Side-chain swaps in an antibody Fv against an AraC family ligand-binding domain

The target, an AraC family ligand binding domain-containing protein from Streptomyces scopuliridis: MQDESSVNYADPDIWLTLAAAASAHPPRVTPFASWVQCESGWAWRRRLPDFDLWAVTSGNGVARLAGKSIRVLAGTVLMLRPGDEVDIDQDENDRLHVGYCHYDYRNRPAARLLAPRVVSLTERRA

The starting antibody Fv: VH: EVQLQQSGAELVRAGSSVKMSCKASGYSFTNSIINWVKQRPGQGLEWIGYIFPGNGDTKYNEKFKGKTTLTVDKSSSTAYMQLRSLTSEDSAVYFCARAHPMISPGEFDYWGQGTTLTVSS VL: DISMTQGTSSLSARLGDRVTISCRASQDIRDYLNWYQQKPDGTVSLLIYYADNLESGVPSRFSGSGSGTDYSLTISTLEQEDIATYFCQQVYDEPWTFGGGTKLEIK

This is the structural model for those sequences.
């Protein structure tokens, strides 16, 4: 289903296409859009049935997603998709604060119309 | 330790209203959804609806929309369900259940012990 | 509404048996299916989410399988504490609906 290797996210026309699709066929956001400090002993191991924008505002952790280990810290955004095998652990001495927003579509978009899985806002500081 | 402690059994007359409670502890009350579920003897489970304590938003199964009001008191970490215009069909055990905070409103990871409601004529 | 059918309302088995409980949806639910256990004292707990994923703390003798419209819960080696009623629940489309339950008893 999801083959990110076929999508060139550096091409600005991809982002125009994504914006146009979202305007024509907007996703439905669930009432679960909120933020939370993860509890002591928290870990997240789930297979997702829907889309989730998952953003770290503070703290540290490691996400294992799509066969890769990804450090998650302030500025990390995960764009999770149906079927993703989410596996996230936090640093108990620097617990995660996250915002999350679940959403779905009546007709799920083709892979080329999906956002990249990981966006790092902290990379813009360089 | 996540816990949902529900109020005690109720015996009420047909035509009246009842309000039952679900006190949450061991987690951040405003970060998780509370669902309510009905179980009649010898019958399955029915989803009634949910409330998100963080902003007060509710969603109801259409079957229960005119029967049920869901509310919360954030200061006491307590969710409430009011049932109105009671009939014998409302006699059941009612559960509150938490949805996992980051996953899905329909995945009930912790349940209260249930409140038995008996409606008499 | 999506109806959920558990074809067996009561099932008898011996300790140590392999037990399978079935659940059928009235339409494809894309693995949006959970399993719950209700003990005789009324206590309800989540066992399986998204068709085949074991909830944390649930013994590994429990497993889920299936796809589309047909799903199953399996207990590989029945233990005394597994005596309970088991419910499936679809979370594909609102209203979320449950199967009628399967009560598991000792022979």
């Amino acid at each position: 289903m999801q083959d990110e290797s076929s999508v060139n996210y550096a091409d600005p026309d991809i982002w125009l296409t994504l914006a146009a699709a979202a305007s024509a066929h907007p996703p439905r956001v669930t009432p679960f859009a909120s933020w939370v400090q993860c509890e002591s002993g928290w870990a997240w191991r789930r297979r997702l049935p829907d889309f989730d924008l998952w953003a770290v505002t503070s703290g540290n952790g490691v996400a294992r997603l799509a066969g890769k280990s990804i450090r998650v810290l302030a500025g990390t955004v995960l764009m999770l998709r149906p079927g993703d095998e989410v596996d996230i652990d936090q640093d108990e001495n620097d617990r995660l604060h996250v915002g999350y927003c679940h959403y779905d579509y009546r007709n799920r978009p083709a892979a080329r119309l999906l956002a990249p899985r990981v966006v790092s806002l902290t990379e813009r500081r360089a | 330790e996540v816990q949902l402690q529900q109020s005690g059994a109720e015996l009420v007359r047909a035509g009246s209203s009842v309000k039952m409670s679900c006190k949450a502890s061991g987690y951040s009350f405003t970060n998780s959804i509370i669902n309510w579920v009905k179980q009649r003897p010898g019958q399955g489970l029915e989803w009634i609806g949910y409330i998100f304590p963080g902003n007060g938003d509710t969603k109801y199964n259409e079957k229960f929309k005119g029967k049920t009001t869901l509310t919360v008191d954030k200061s006491s970490s307590t969710a409430y369900m009011q049932l109105r215009s009671l009939t014998s069909e409302d006699s059941a055990v009612y559960f509150c259940a938490r949805a996992h905070p980051m996953i899905s409103p329909g995945e009930f990871d912790y349940w209260g012990q249930g409140t038995t409601l008996t409606v008499s004529s | 509404d999506i109806s959920m059918t558990q074809g067996t309302s009561s099932l008898s088995a011996r300790l140590g048996d392999r037990v399978t409980i079935s659940c059928r949806a009235s339409q494809d639910i894309r693995d949006y299916l959970n399993w719950y256990q209700q003990k005789p004292d009324g206590t309800v707990s989540l066992l399986i989410y998204y068709a085949d994923n074991l909830e944390s703390g649930v013994p590994s003798r429990f497993s889920g399988s299936g796809s589309g419209t047909d799903y199953s819960l399996t207990i590989s080696t029945l233990e005394q504490e597994d005596i309970a009623t088991y419910f499936c629940q679809q979370v594909y489309d609102e209203p979320w609906t449950f199967g009628g339950g399967t009560k598991l008893e000792i022979k």

Numbering runs sequentially along each chain. Antibody residues are labelled heavy-chain or light-chain, and all others belong to the target.

The site combined an aromatic-rich face (Phe32, Trp42, Trp44, Trp54, Tyr100, His102) with arginines at 46, 47, 106 and 108. At the start, heavy-chain Met102 and Ile103 lay against that face, while heavy-chain Glu107 and light-chain Glu55 paired with Arg46.

All structures and binding effects here were computed, not measured. Each mutant was made from the best design so far, the reference, and its swaps were kept only if it became the new reference.

1. The heavy-chain p.Phe52Asn/p.Pro101Ser plus light-chain p.Tyr32Leu mutant showed reduced predicted binding. The original side chains had met Ser34, Tyr100 (marginally) and Pro49, respectively. The mutant could not be placed reliably on the target. Removing three rings may have cost both packing and loop rigidity, but no single swap could be blamed.

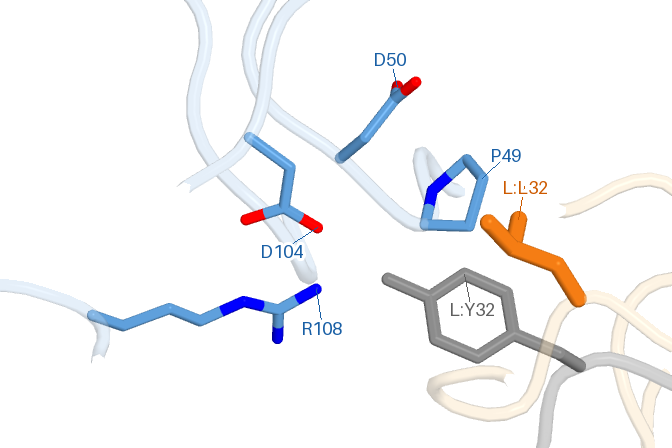
Light-chain p.Tyr32Leu near Pro49, Asp50, Asp104 and Arg108, with the old side chain gray, the new one orange and target residues blue. Only one of the repeated predictions is pictured each time, with dashes for its possible hydrogen bonds; some don't hold up in repeat predictions, and the text doesn't count them.

2. With heavy-chain p.Asn31Arg, the binder was predicted to hold the target less tightly. The asparagine, in CDR-H1, had rested against Val36, and arginine left the binding geometry uncertain. A long, charged side chain may have been hard to fit beside that valine.

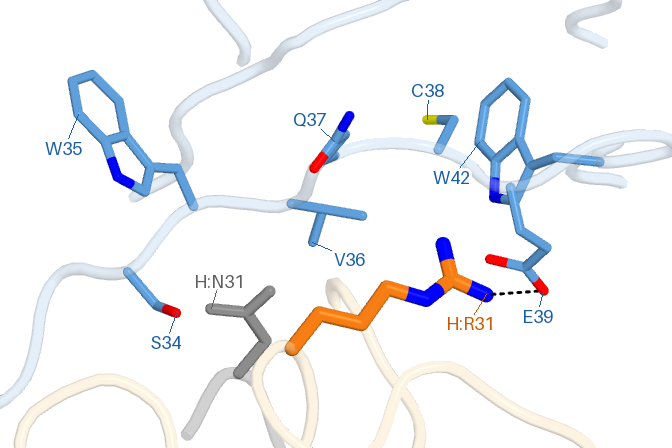
Heavy-chain p.Asn31Arg near Ser34, Val36, Gln37 and Glu39.

3. Per the model, heavy-chain p.Asn31Ser plus light-chain p.Asp31Leu/p.Glu55Ala probably left recognition intact. The serine only grazed Val36 and Glu39, the leucine gave up a faint contact with Arg47, and the alanine lost the Arg46 salt bridge. New hydrogen bonds from other residues to Glu39, Arg47 and the Pro49 backbone may have compensated.

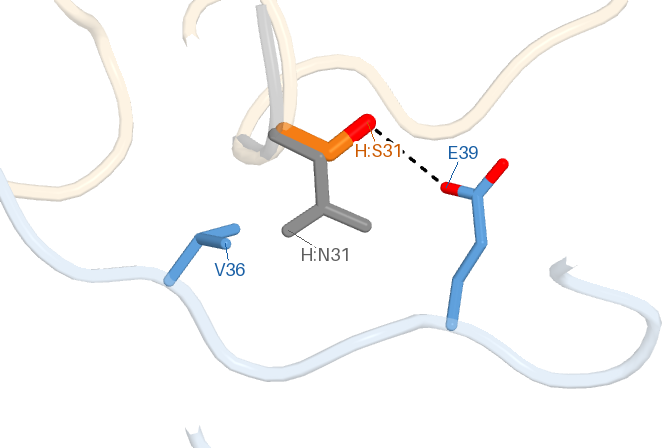
Heavy-chain p.Asn31Ser near Val36 and Glu39, with the old binder laid onto the new pose.

4. The heavy-chain p.Ile33Val plus light-chain p.Arg30Ile mutant showed essentially unchanged predicted binding. Valine met Phe32 as isoleucine had. In CDR-L1, the new isoleucine removed a positive charge near Arg108 and leaned on Arg106, but light-chain Tyr32 slipped off Pro49.

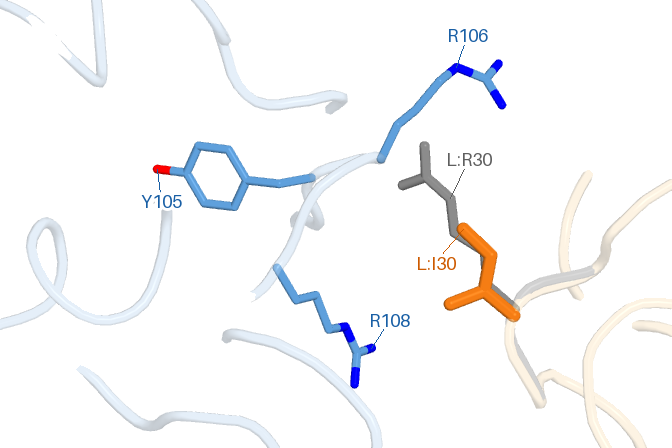
Light-chain p.Arg30Ile near Tyr105, Arg106 and Arg108, with the old binder laid onto the new pose.

5. With heavy-chain p.Ser28Thr, the binder was predicted to hold the target more tightly, and this became the reference. Serine had made no lasting contact, whereas threonine hydrogen-bonded to Glu39 through both backbone and side chain. Its branching probably helped orient the hydroxyl toward the carboxylate. Heavy-chain His100 also engaged Arg46.

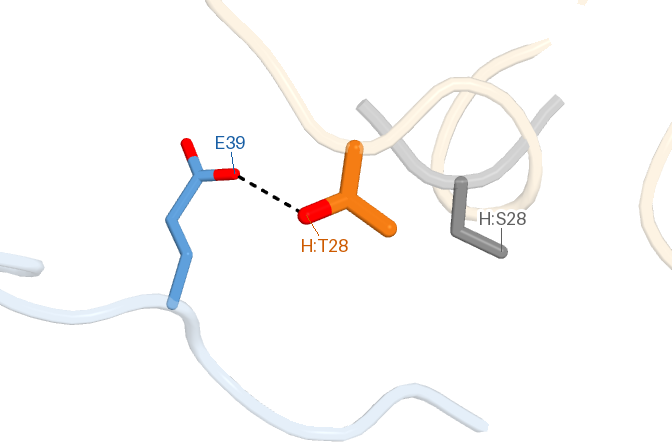
Heavy-chain p.Ser28Thr beside Glu39.

6. Per the model, heavy-chain p.Ile103Thr probably enhanced recognition, and the swap was kept. In CDR-H3, isoleucine had pressed against Trp44 and Arg46. Threonine stayed against Arg46 and hydrogen-bonded to Trp44, suggesting that a smaller, polar branched residue suited this boundary between aromatic and charged surfaces.

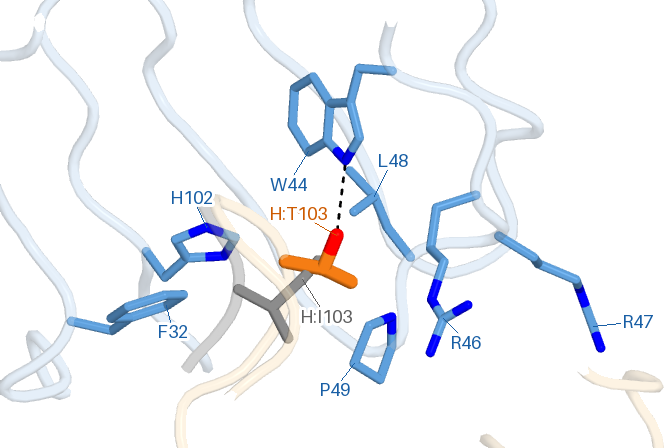
Heavy-chain p.Ile103Thr near Trp44, Arg46 and His102.

7. The heavy-chain p.His100Asp/p.Met102Pro mutant showed greatly reduced predicted binding. The histidine had hydrogen-bonded to Arg46. The methionine had nestled among Trp42, Trp44, Val98 and Tyr100, its backbone bonded to His102. No dependable complex emerged. Proline lacks methionine's reach and constrains the backbone, making it the likelier cause, although this pair could not establish that.

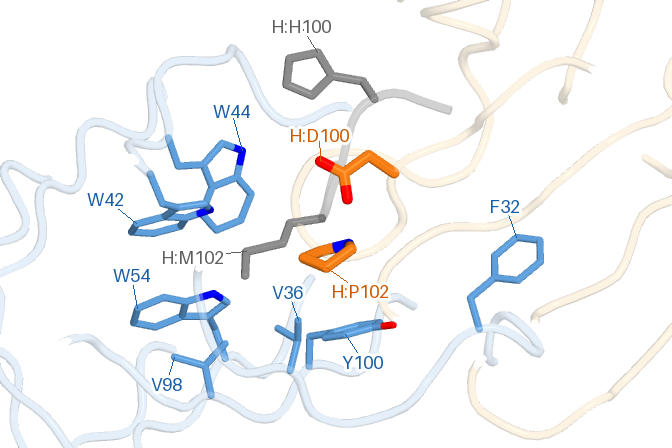
Heavy-chain p.His100Asp/p.Met102Pro near Trp42, Trp44, Val98 and Tyr100.

8. With heavy-chain p.Ile33Leu, the binder was predicted to hold the target about as tightly. Leucine kept the contact with Phe32, so that ring seemed to accept aliphatic partners regardless of their branching.

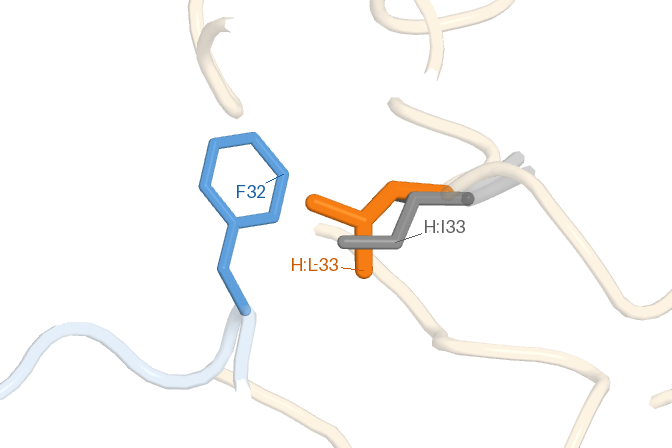
Heavy-chain p.Ile33Leu beside Phe32.

9. Per the model, heavy-chain p.Gly106Arg plus light-chain p.Asn53Ser probably enhanced recognition greatly, and both were carried forward. Where glycine had made no stable contact, arginine lay against Thr30, despite approaching the like-charged Arg28. The serine withdrew almost entirely from Arg47. Heavy-chain Tyr50 and Asp57 gained contact with Phe32, and heavy-chain Pro101 with Tyr100. This wider packing may have outweighed losses at Arg46 and Trp44, but neither swap could be credited alone.

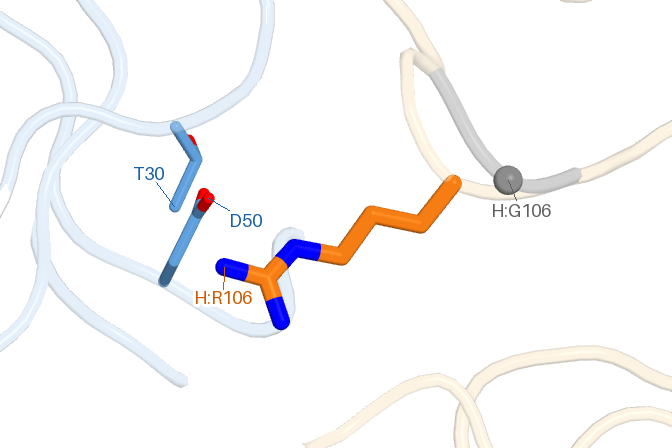
Heavy-chain p.Gly106Arg near Thr30 and Asp50.

10. The heavy-chain p.Thr103Pro mutant showed sharply reduced predicted binding. In this reference, threonine's backbone had hydrogen-bonded to Trp44. Proline still touched Trp44 but lost that bond, and a backbone bond to His102 passed from heavy-chain Met102 to its two neighbours. Rigid and lacking an amide hydrogen, proline probably distorted the loop.

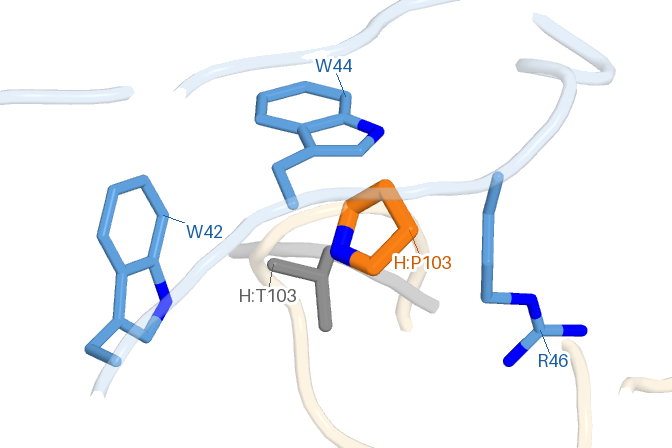
Heavy-chain p.Thr103Pro near Trp42, Trp44 and Arg46.

11. With light-chain p.Glu55Lys/p.Asp93Gly, the binder was predicted to hold the target less tightly. The glutamate had formed a salt bridge with Arg46, and the aspartate with Arg28 and Arg106. Neither replacement kept a stable contact. Since mutant 3 had tolerated losing the glutamate, the cost may have come from removing the aspartate or from adding positive charge near Arg46.

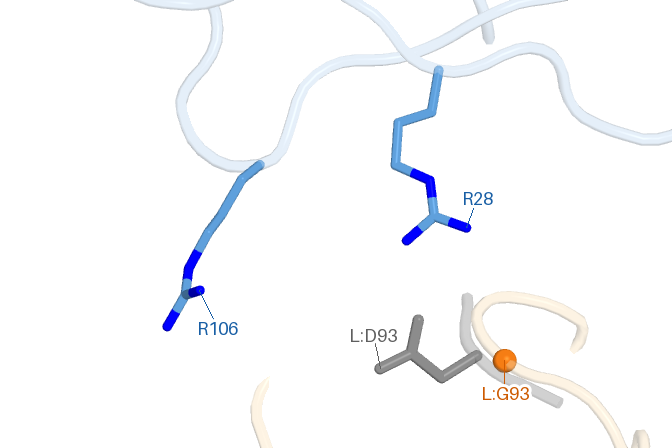
Light-chain p.Asp93Gly near the target's Arg28 and Arg106.

12. Per the model, light-chain p.Arg30Lys probably left recognition intact. The arginine had by then paired with Asp104 and bonded to the Tyr105 backbone, while sitting close to Arg108. Lysine bonded only to the Arg106 backbone, and light-chain Tyr32 gained a hydrogen bond to Arg108. Lost attraction and relieved repulsion may have cancelled.

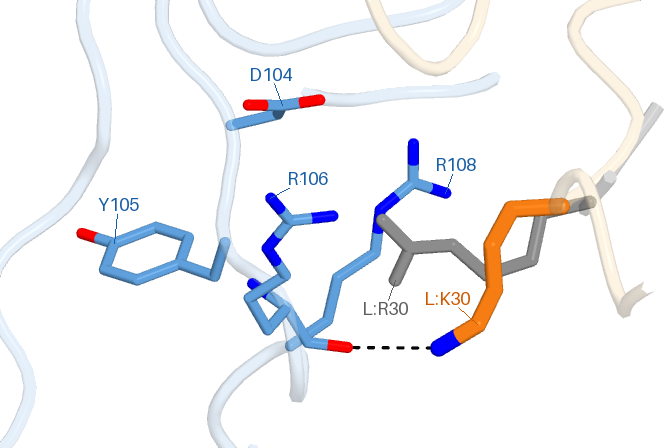
Light-chain p.Arg30Lys near Asp104, Tyr105, Arg106 and Arg108.

13. The heavy-chain p.Pro101Ile plus light-chain p.Ser53Lys mutant showed much weaker predicted binding. Isoleucine met Tyr100 as proline had, but lysine brought a positive charge against Arg47, which serine had only brushed. Packing with Ser34 and Leu48 also disappeared. Charge repulsion, a looser CDR-H3 or both could have been responsible.

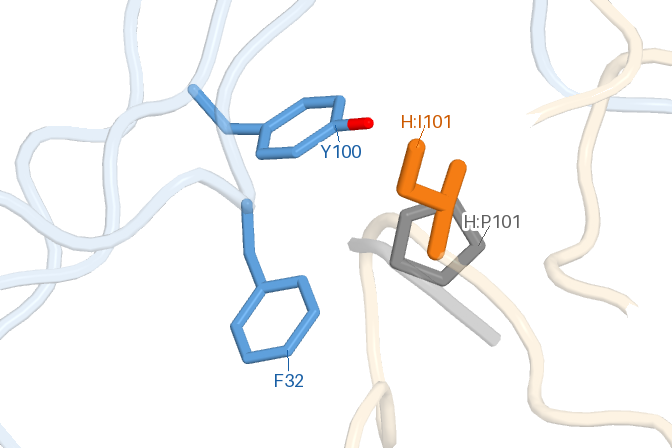
Heavy-chain p.Pro101Ile near Phe32 and Tyr100.

14. With heavy-chain p.Met102Phe, the binder was predicted to hold the target far less tightly. Phenylalanine kept Val36, Trp42, Tyr100 and the backbone bond to His102, and added Trp44, but lost Trp54 and Val98. A slender, flexible methionine apparently reached parts of the pocket that a rigid ring could not.

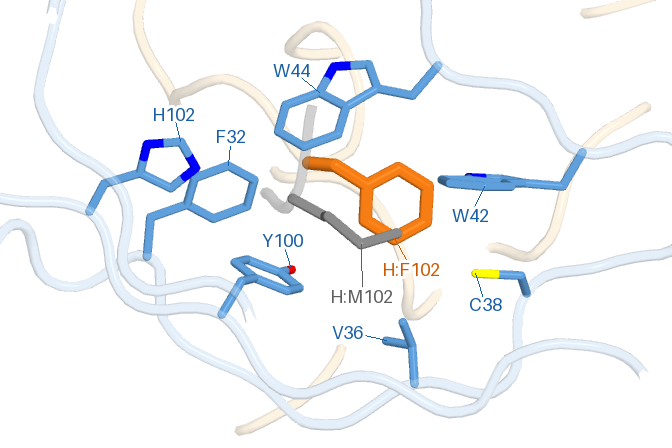
Heavy-chain p.Met102Phe among Val36, Trp42, Trp44, Tyr100 and His102.

15. Per the model, heavy-chain p.Ile33Phe probably impaired recognition. Unlike isoleucine, valine or leucine, the new ring scarcely met Phe32. Heavy-chain Phe52 and Asp57 lost Phe32 as well, suggesting that the extra bulk disturbed the cluster around it.

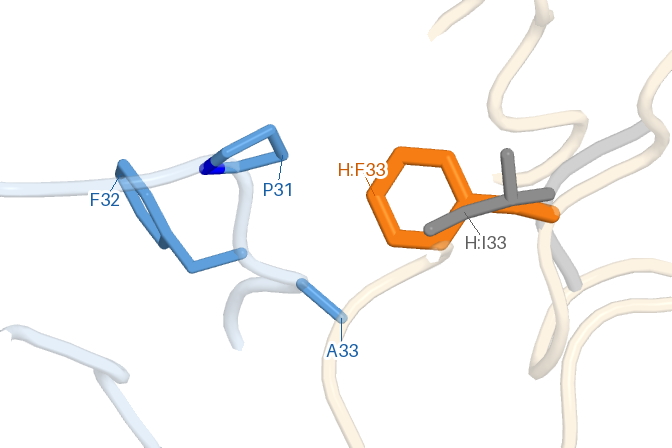
Heavy-chain p.Ile33Phe near Pro31, Phe32 and Ala33.

16. The heavy-chain p.Phe52Trp/p.His100Asp plus light-chain p.Pro95Thr mutant showed improved predicted binding and became the reference. In CDR-H2, tryptophan kept phenylalanine's contacts with Phe32 and Ser34 and extended to Tyr100. The other two positions had no lasting target contact before or after. The larger ring was a plausible contributor, though never tested alone. That heavy-chain Asp100 was accepted here also pointed toward the proline as the problem in mutant 7.

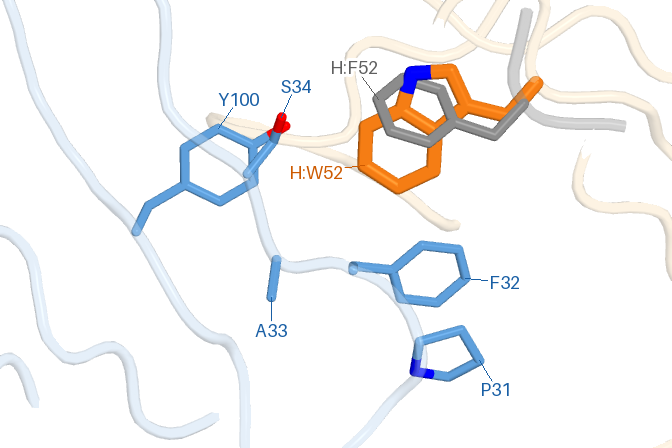
Heavy-chain p.Phe52Trp near Phe32, Ser34 and Tyr100.

This last mutant was the best overall, with a confidently modelled interface and far better predicted binding than the start. It carried heavy-chain p.Ser28Thr/p.Phe52Trp/p.His100Asp/p.Ile103Thr/p.Gly106Arg and light-chain p.Asn53Ser/p.Pro95Thr.

Its sequence: VH: EVQLQQSGAELVRAGSSVKMSCKASGYTFTNSIINWVKQRPGQGLEWIGYIWPGNGDTKYNEKFKGKTTLTVDKSSSTAYMQLRSLTSEDSAVYFCARADPMTSPREFDYWGQGTTLTVSS VL: DISMTQGTSSLSARLGDRVTISCRASQDIRDYLNWYQQKPDGTVSLLIYYADSLESGVPSRFSGSGSGTDYSLTISTLEQEDIATYFCQQVYDETWTFGGGTKLEIK

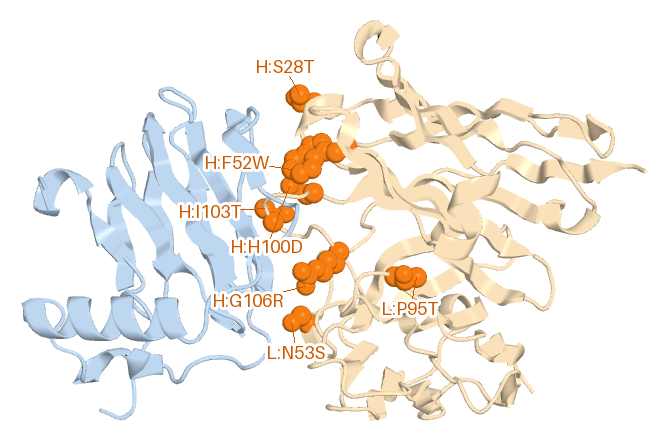
The final complex, with the target pale blue, the binder pale orange and side chains that differ from the start as orange spheres.

The predictions favored an interface centred on CDR-H3, with flexible heavy-chain Met102 in the aromatic pocket and small, polar heavy-chain Thr103 against Trp44. Around Phe32, they favored an aliphatic residue at heavy-chain 33 and a large aromatic at heavy-chain 52. Heavy-chain Thr28 suited Glu39, and heavy-chain Arg106 did well together with a small serine at light-chain 53. Acidic residues complemented the target's arginines, although light-chain Glu55 appeared dispensable in one combination, and light-chain 30 was permissive.

The predictions argued against phenylalanine at heavy-chain 33 or 102, proline at heavy-chain 103 and probably 102, and arginine at heavy-chain 31. On the weaker evidence of combined swaps, they also discouraged replacing heavy-chain Pro101 or light-chain Asp93, or placing lysines near Arg46 and Arg47.